A tryptophan in a loop, next to a proline and near a patch of aromatic side chains, marks this site on a bacterial DUF402 domain-containing protein. The binder is a helical miniprotein of 79 residues.

Target sequence: MRWESGEIVPWREVWGGRAWLVMPVRVVEDRPDLLAVYLSSQTQLGFPAGSWPWPGGHPWNRGSDTRWRGHGVLSLHRPGGRHAIWVFWFGEKREFRGWYVNLAEPIRRTARGFDTCDQELDVWIRPDGSWELKDDELLDGWVERGRWTAEEVRAIRAEGARVVADVEAGRQWWSDEWAEWTPDPSWTGVDLPPGWDDAP

Starting binder: MYFLIFEVYARELEADLDEELIIDLGKFFIRYGENLKEYKKKHKDDKSEIKLRELFYKKWKKYSERFLKIYEKYLEEKK

The predicted pose of the binder on its target:
Amino acid sequence: MRWESGEIVPWREVWGGRAWLVMPVRVVEDRPDLLAVYLSSQTQLGFPAGSWPWPGGHPWNRGSDTRWRGHGVLSLHRPGGRHAIWVFWFGEKREFRGWYVNLAEPIRRTARGFDTCDQELDVWIRPDGSWELKDDELLDGWVERGRWTAEEVRAIRAEGARVVADVEAGRQWWSDEWAEWTPDPSWTGVDLPPGWDDAP
Amino acid sequence: MYFLIFEVYARELEADLDEELIIDLGKFFIRYGENLKEYKKKHKDDKSEIKLRELFYKKWKKYSERFLKIYEKYLEEKK
Repeated sequence: MRWESGEIVPWREVWGGRAWLVMPVRVVEDRPDLLAVYLSSQTQLGFPAGSWPWPGGHPWNRGSDTRWRGHGVLSLHRPGGRHAIWVFWFGEKREFRGWYVNLAEPIRRTARGFDTCDQELDVWIRPDGSWELKDDELLDGWVERGRWTAEEVRAIRAEGARVVADVEAGRQWWSDEWAEWTPDPSWTGVDLPPGWDDAP
Repeated sequence: MYFLIFEVYARELEADLDEELIIDLGKFFIRYGENLKEYKKKHKDDKSEIKLRELFYKKWKKYSERFLKIYEKYLEEKK
């Protein structure tokens, strides 16, 4: 089943069978080779109680104000892909500020939306093509805490290196035209639906 | 992507200052540091967790310094 443009579906970040972040996103396109979704500005983020398995809480959860601030974020997913491309705009003029390569598990479609799991490592690709690896230094600490095995971290780093190599070779898989994409003006922030924290 | 949201906030605040958000983030960073001190006192033998929390604190401290610079600029513009 394919979702229609404008349809609101839950994007869940899942670890050990439990969601620890739920984002109601709008479907932009749902094709056999691409799922594009949009997290609208001021959308309410959900943090299921007791779901974060590590001490110290999740930094995105600031208590009473859990809405996404700033411009919304477009996310591009390929079936079976081991990363997503997040597209960021900033400032009063909604200036394109780059591609954020989010290392993550392949998405898994559910009855209501889709599940994935962030893998910590990211690559920020600026509009001029320069890039910066983000949070690589955290991965060994996560192995020590049992979040991933050393083999899994090696695979995560290898995926990041492959994407960088592809970009440097001019083999970027996503269209540059997404940098100029704008959401439907009626796509305001989304409130969490009833039952958003139910188990799948 | 644990720290992504702070990068987003920094960029938004650099473009359009929001005193309430800046102050709220400052309180959050202070509370995080106090929680780390308390954790170290109560759980001295949990060395791997303390090391991970200290690594996160170092990264938080970099963002805290960036937000402080934004706030100082905000105060100068209000004069």

All structures and binding effects here are computed, not measured, and may be mistaken.

That tryptophan is the target's W60. The binder's N-terminus and first helix lie against it, the second helix passes target P59 and R62, and the third meets a target helix bearing L138 and W142. Each round makes substitutions in the running best, initially the starting binder.

Problem: Binder Y9, in the first helix, hydrogen-bonds to target R62 and rests against R69. What does Y9->Q do?

Solution: Predicted binding is about the same, so Y9 stays. Glutamine touches target W60 and R69 and bonds to the R69 backbone, perhaps offsetting the lost bond to R62.

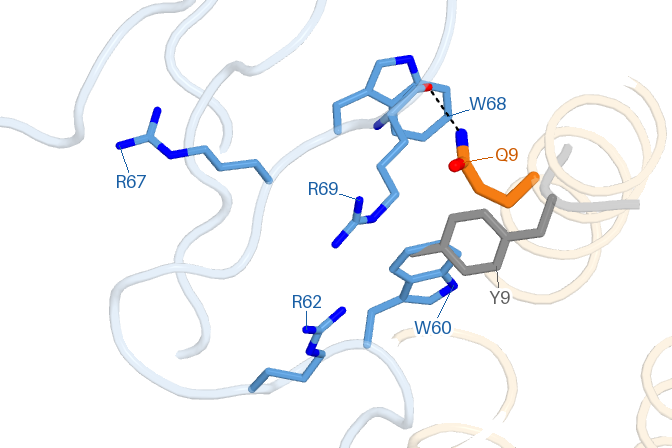
Y9->Q is shown with the old side chain gray, the new one orange, and target residues including W60, R62 and R69 blue. Here and below, any dashes link polar atoms that lie close in one sampled model; some don't hold up in repeat predictions, and the text doesn't count them.

Problem: Binder M1 nestles among target E13, W60, W86 and D118, while its backbone bonds to D118 and E120. How does M1->R fare?

Solution: The prediction hardly moves, and M1 remains. Arginine forms salt bridges with target E13 and D118, but the cost of partly burying its charge may cancel their benefit.

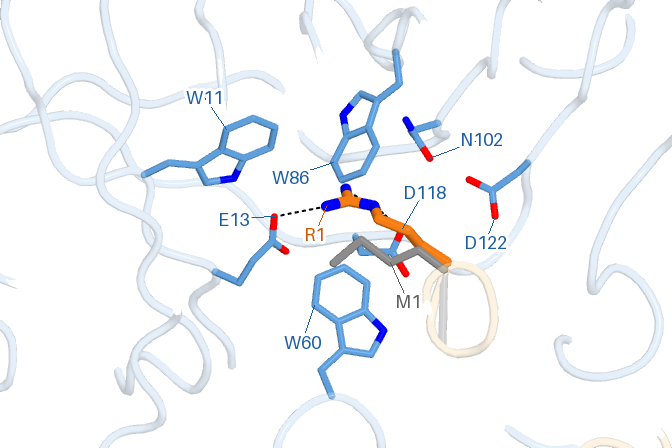
M1->R is shown among target E13, W60, W86 and D118.

Problem: Binder I5, in the first helix, contacts target W60 and W68, and L55, in the third, contacts target L138. What follows from I5->V with L55->Y?

Solution: Predicted binding is far weaker, and both are dropped. The binder cannot be placed reliably, so no contacts explain the loss. Valine might underfill the space by the tryptophans, or tyrosine might crowd the target helix.

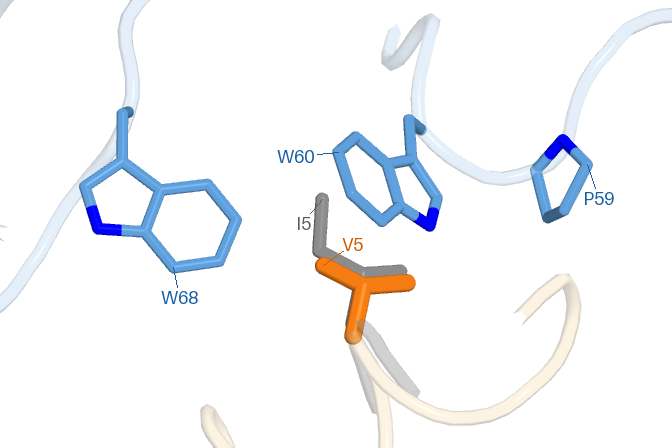
I5->V appears beside target P59, W60 and W68.

Problem: In the binder's first helix, E12 touches target G70 and F90. Does shortening it through E12->D matter?

Solution: Predicted binding holds level, leaving E12 in place. Aspartate reaches only F90, while binder E7 gains a salt bridge to target K134, plausibly an even trade.

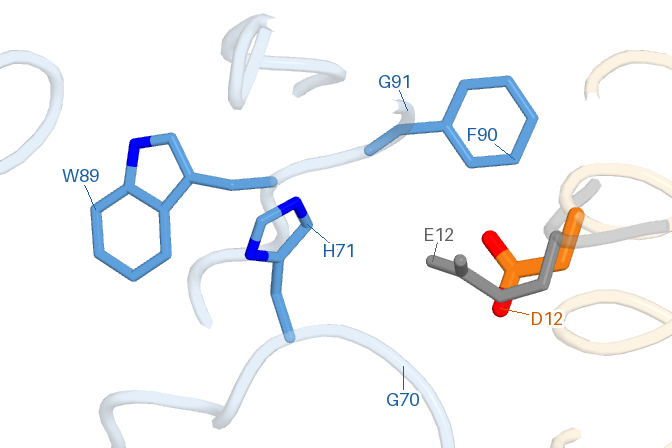
E12->D is drawn near target G70, F90 and G91.

Problem: Next door, binder R11 lies against target F90 and W124. What is the effect of R11->I?

Solution: Predicted binding becomes far stronger, and I11 enters the running best. Isoleucine touches only F90, so added contacts do not explain the gain. A compact hydrocarbon probably suits this aromatic surface better than a flexible, charged chain.

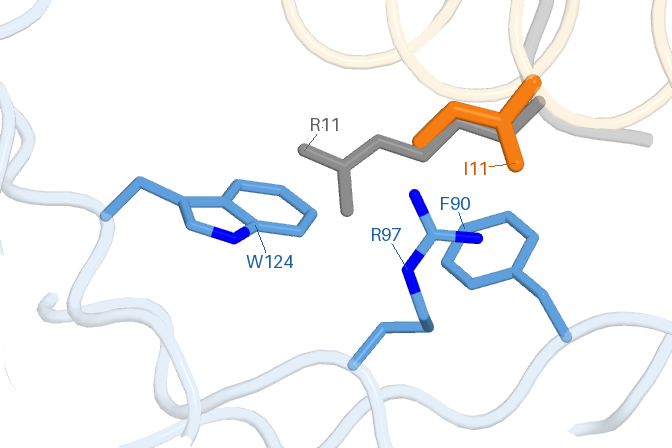
R11->I is shown with target F90, R97 and W124.

Problem: Binder Y2, in the N-terminal loop, touches target W52, W54 and P59, and its backbone bonds to W60. Binder S48, in the third helix, touches target E144. What about Y2->I with S48->K?

Solution: The pair weakens predicted binding and is set aside. K48 still meets target E144, but I2 loses W52 and the bond to W60. Those losses may matter, though neither substitution is tested alone here.

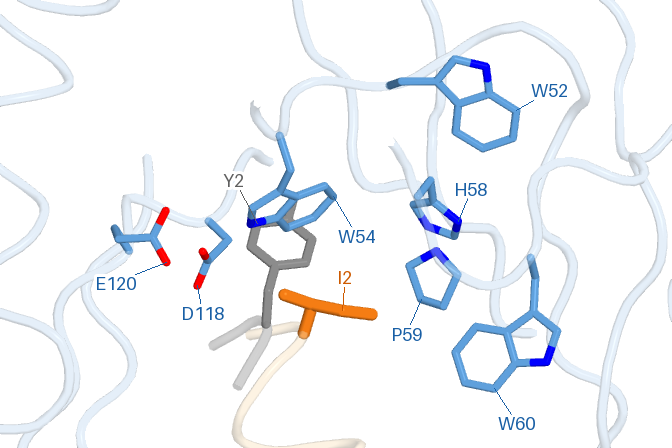
Y2->I appears with target W52, W54, P59 and W60.

Problem: Binder D18, in a loop, forms a salt bridge with target R69. What happens when D18->N accompanies Y2->I, which replaces the same tyrosine beside target W52, W54 and P59?

Solution: Binding is again predicted to be weaker, and neither is kept. I2 retains the backbone bond but loses target W52, and N18 only grazes R69. The shared isoleucine is a suspect, but so is the missing salt bridge.

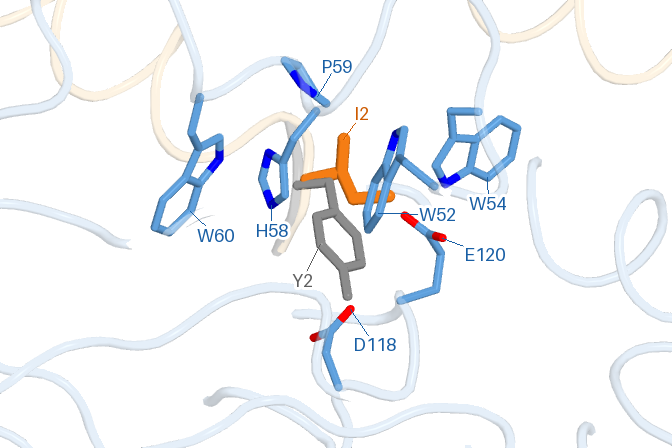
Y2->I is drawn against target W52, W54 and P59.

Problem: In the running best, F28 of the second helix leans on target R62. What does F28->N bring?

Solution: It brings stronger predicted binding and is carried forward. Asparagine scarcely reaches R62, but binder Y32 gains a hydrogen bond to the target's P55 backbone, and the binder's own W60 meets target P59. Removing the ring may let neighbours settle against this loop.

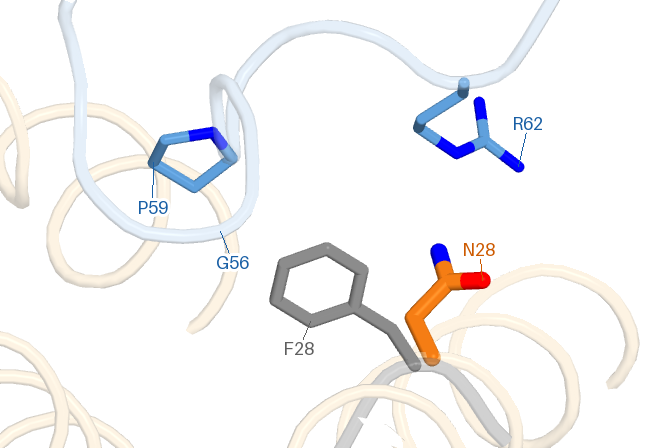
F28->N is shown near target G56, P59 and R62.

Problem: Binder M1 now touches target E13, W20, W60, W86 and D118, and binder S48 adjoins target E144. How do M1->K and S48->D perform together?

Solution: Predicted binding is weaker, so both are discarded. K1 gains target Y100 and a salt bridge to D118 but loses E13 and W20. D48 puts a negative charge beside target E144. Repulsion, altered packing or both could be responsible.

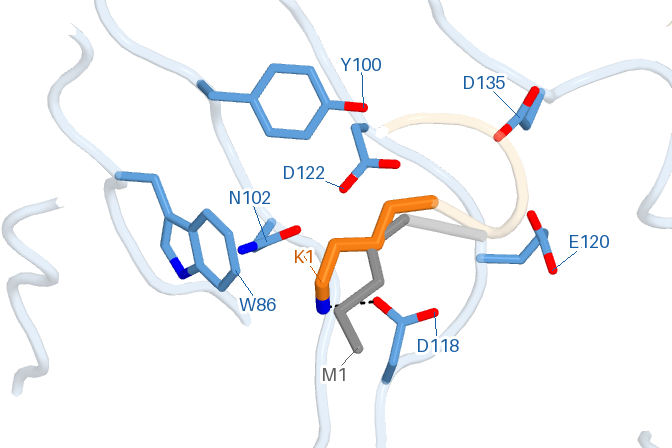
M1->K appears among target W86, Y100, D118 and D122.

Problem: Binder Y2 now lies along target W54, G57, H58 and P59, hydrogen-bonding to G57 and W60. What comes of Y2->M?

Solution: There is no clear change in predicted binding, and Y2 stays. Methionine preserves contact with target W54 and P59 and the backbone bond to W60, suggesting that the ring is dispensable.

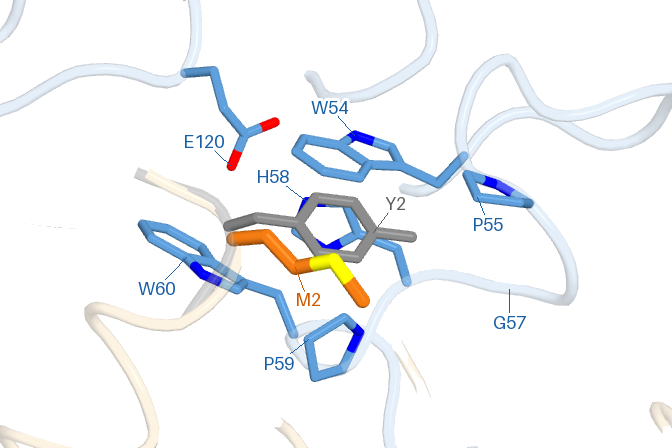
Y2->M is drawn with target W54, G57, P59 and W60.

Problem: Binder F6, in the first helix, touches just target P59. How much does F6->I change?

Solution: Far weaker binding is predicted, so F6 is retained. Isoleucine makes no lasting target contact, and binder M1, Y2 and I5 each lose an interaction. Aromatic rings stack well on proline, and this one may steady the whole N-terminal segment.

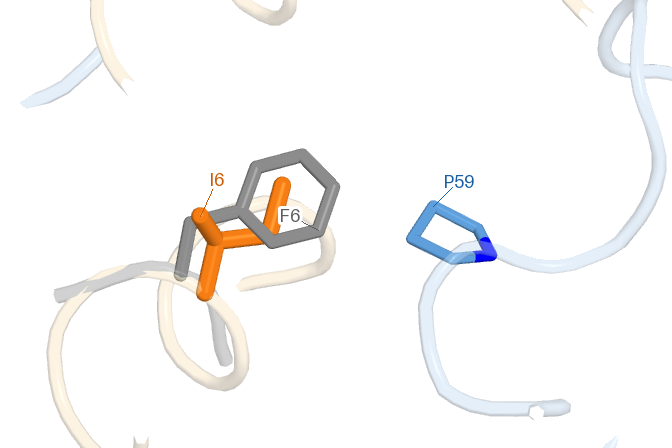
F6->I is shown beside target P59.

Problem: Binder L4, also in the first helix, sits among target W60, W86, F88, Y100 and W124. What does L4->A do?

Solution: Predicted binding weakens, and leucine stays. Alanine reaches only Y100, probably leaving a hollow in the aromatic pocket that new contacts from binder E7 and E12 cannot repay.

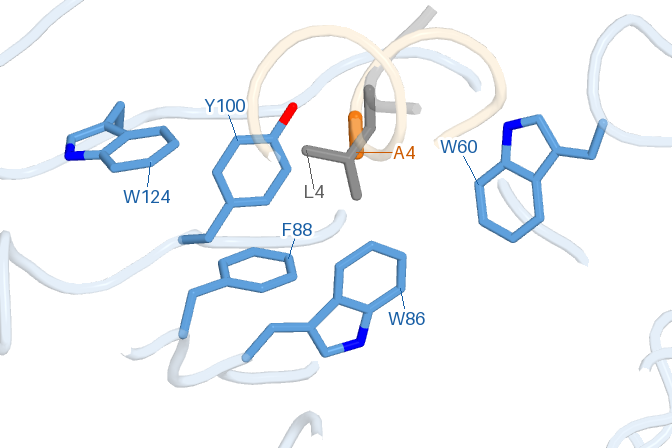
L4->A appears among target W60, W86, F88, Y100 and W124.

Problem: Neither binder D16, in a loop, nor N35, in the second helix, touches the target consistently. What results from D16->Q with N35->G?

Solution: Together they strengthen predicted binding and join the running best. Q16 touches target E92 and bonds to its backbone, G35 brushes target G56, and binder Y9 gains a bond to the target's R69 backbone. Glutamine's reach may help, but the credit cannot be divided.

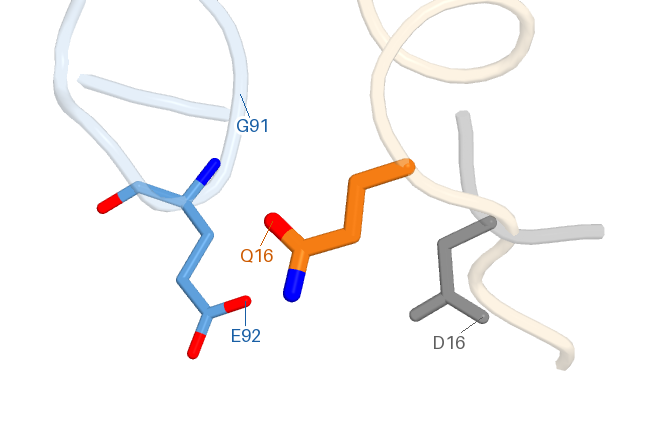
D16->Q is drawn beside target G91 and E92.

Problem: Binder S48 now only skims target E144. How does S48->K do alone?

Solution: The result is weaker predicted binding, so serine remains. K48 also hardly meets E144. Binder K51 gains a salt bridge there, but Y2 and Y9 lose contacts, hinting at an unfavorable shift. This substitution could thus account for the earlier loss when paired with Y2->I.

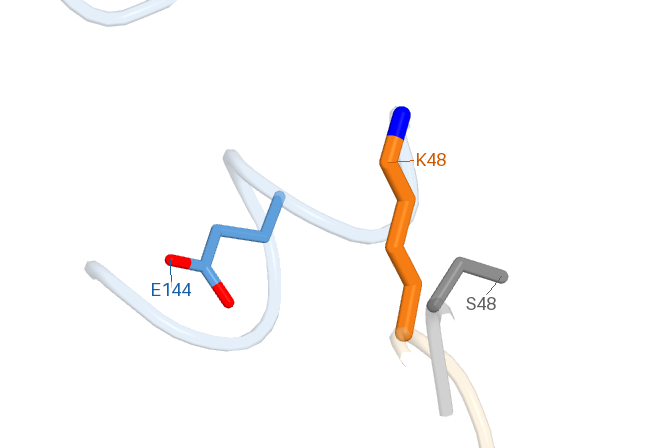
S48->K is shown next to target E144.

Problem: Binder L55 rests on target E137 and L138. What is the effect of L55->F?

Solution: Predicted binding is essentially unchanged, and L55 is kept. Phenylalanine touches the same residues, so its extra bulk seems to add little.

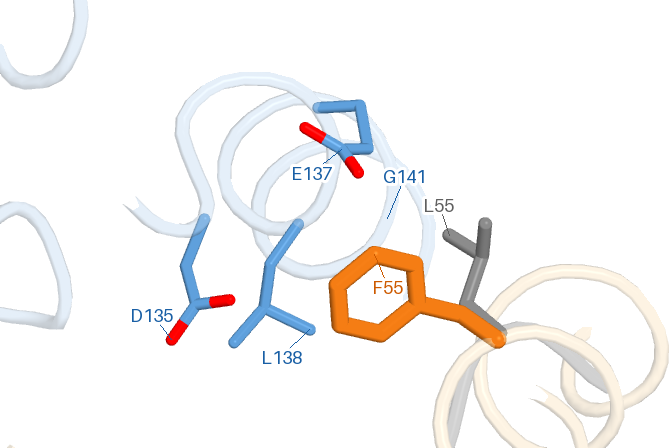
L55->F appears with target E137, L138 and G141.

The best design overall carries R11->I, D16->Q, F28->N and N35->G, and its predicted binding is far stronger than the start's.

Final binder: MYFLIFEVYAIELEAQLDEELIIDLGKNFIRYGEGLKEYKKKHKDDKSEIKLRELFYKKWKKYSERFLKIYEKYLEEKK

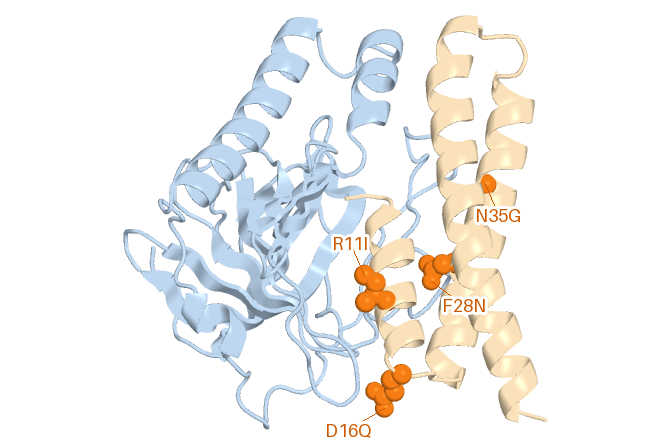
The final complex shows the target in pale blue and the binder in pale orange, with side chains that differ from the start as orange spheres.

The predictions favor a hydrophobic first helix on the binder: leucine at 4 to fill the aromatic pocket, phenylalanine at 6 against target P59, and isoleucine rather than arginine at 11 beside target F90. Binder position 1 accepts methionine or arginine, and position 2 tyrosine or methionine.

Around this core, they favor a small polar residue at binder position 28, where asparagine in the final model bonds to target R62 and the backbones of P59 and W60. They also favor glutamine at 16 together with glycine at 35, while leucine or phenylalanine at 55 covers target L138. They argue against shrinking binder L4, removing the ring of F6, or placing lysine at 48. Binder K1, I2, V5, N18, D48 and Y55 deserve caution, although each weakens predicted binding only as part of a pair and is never tried alone.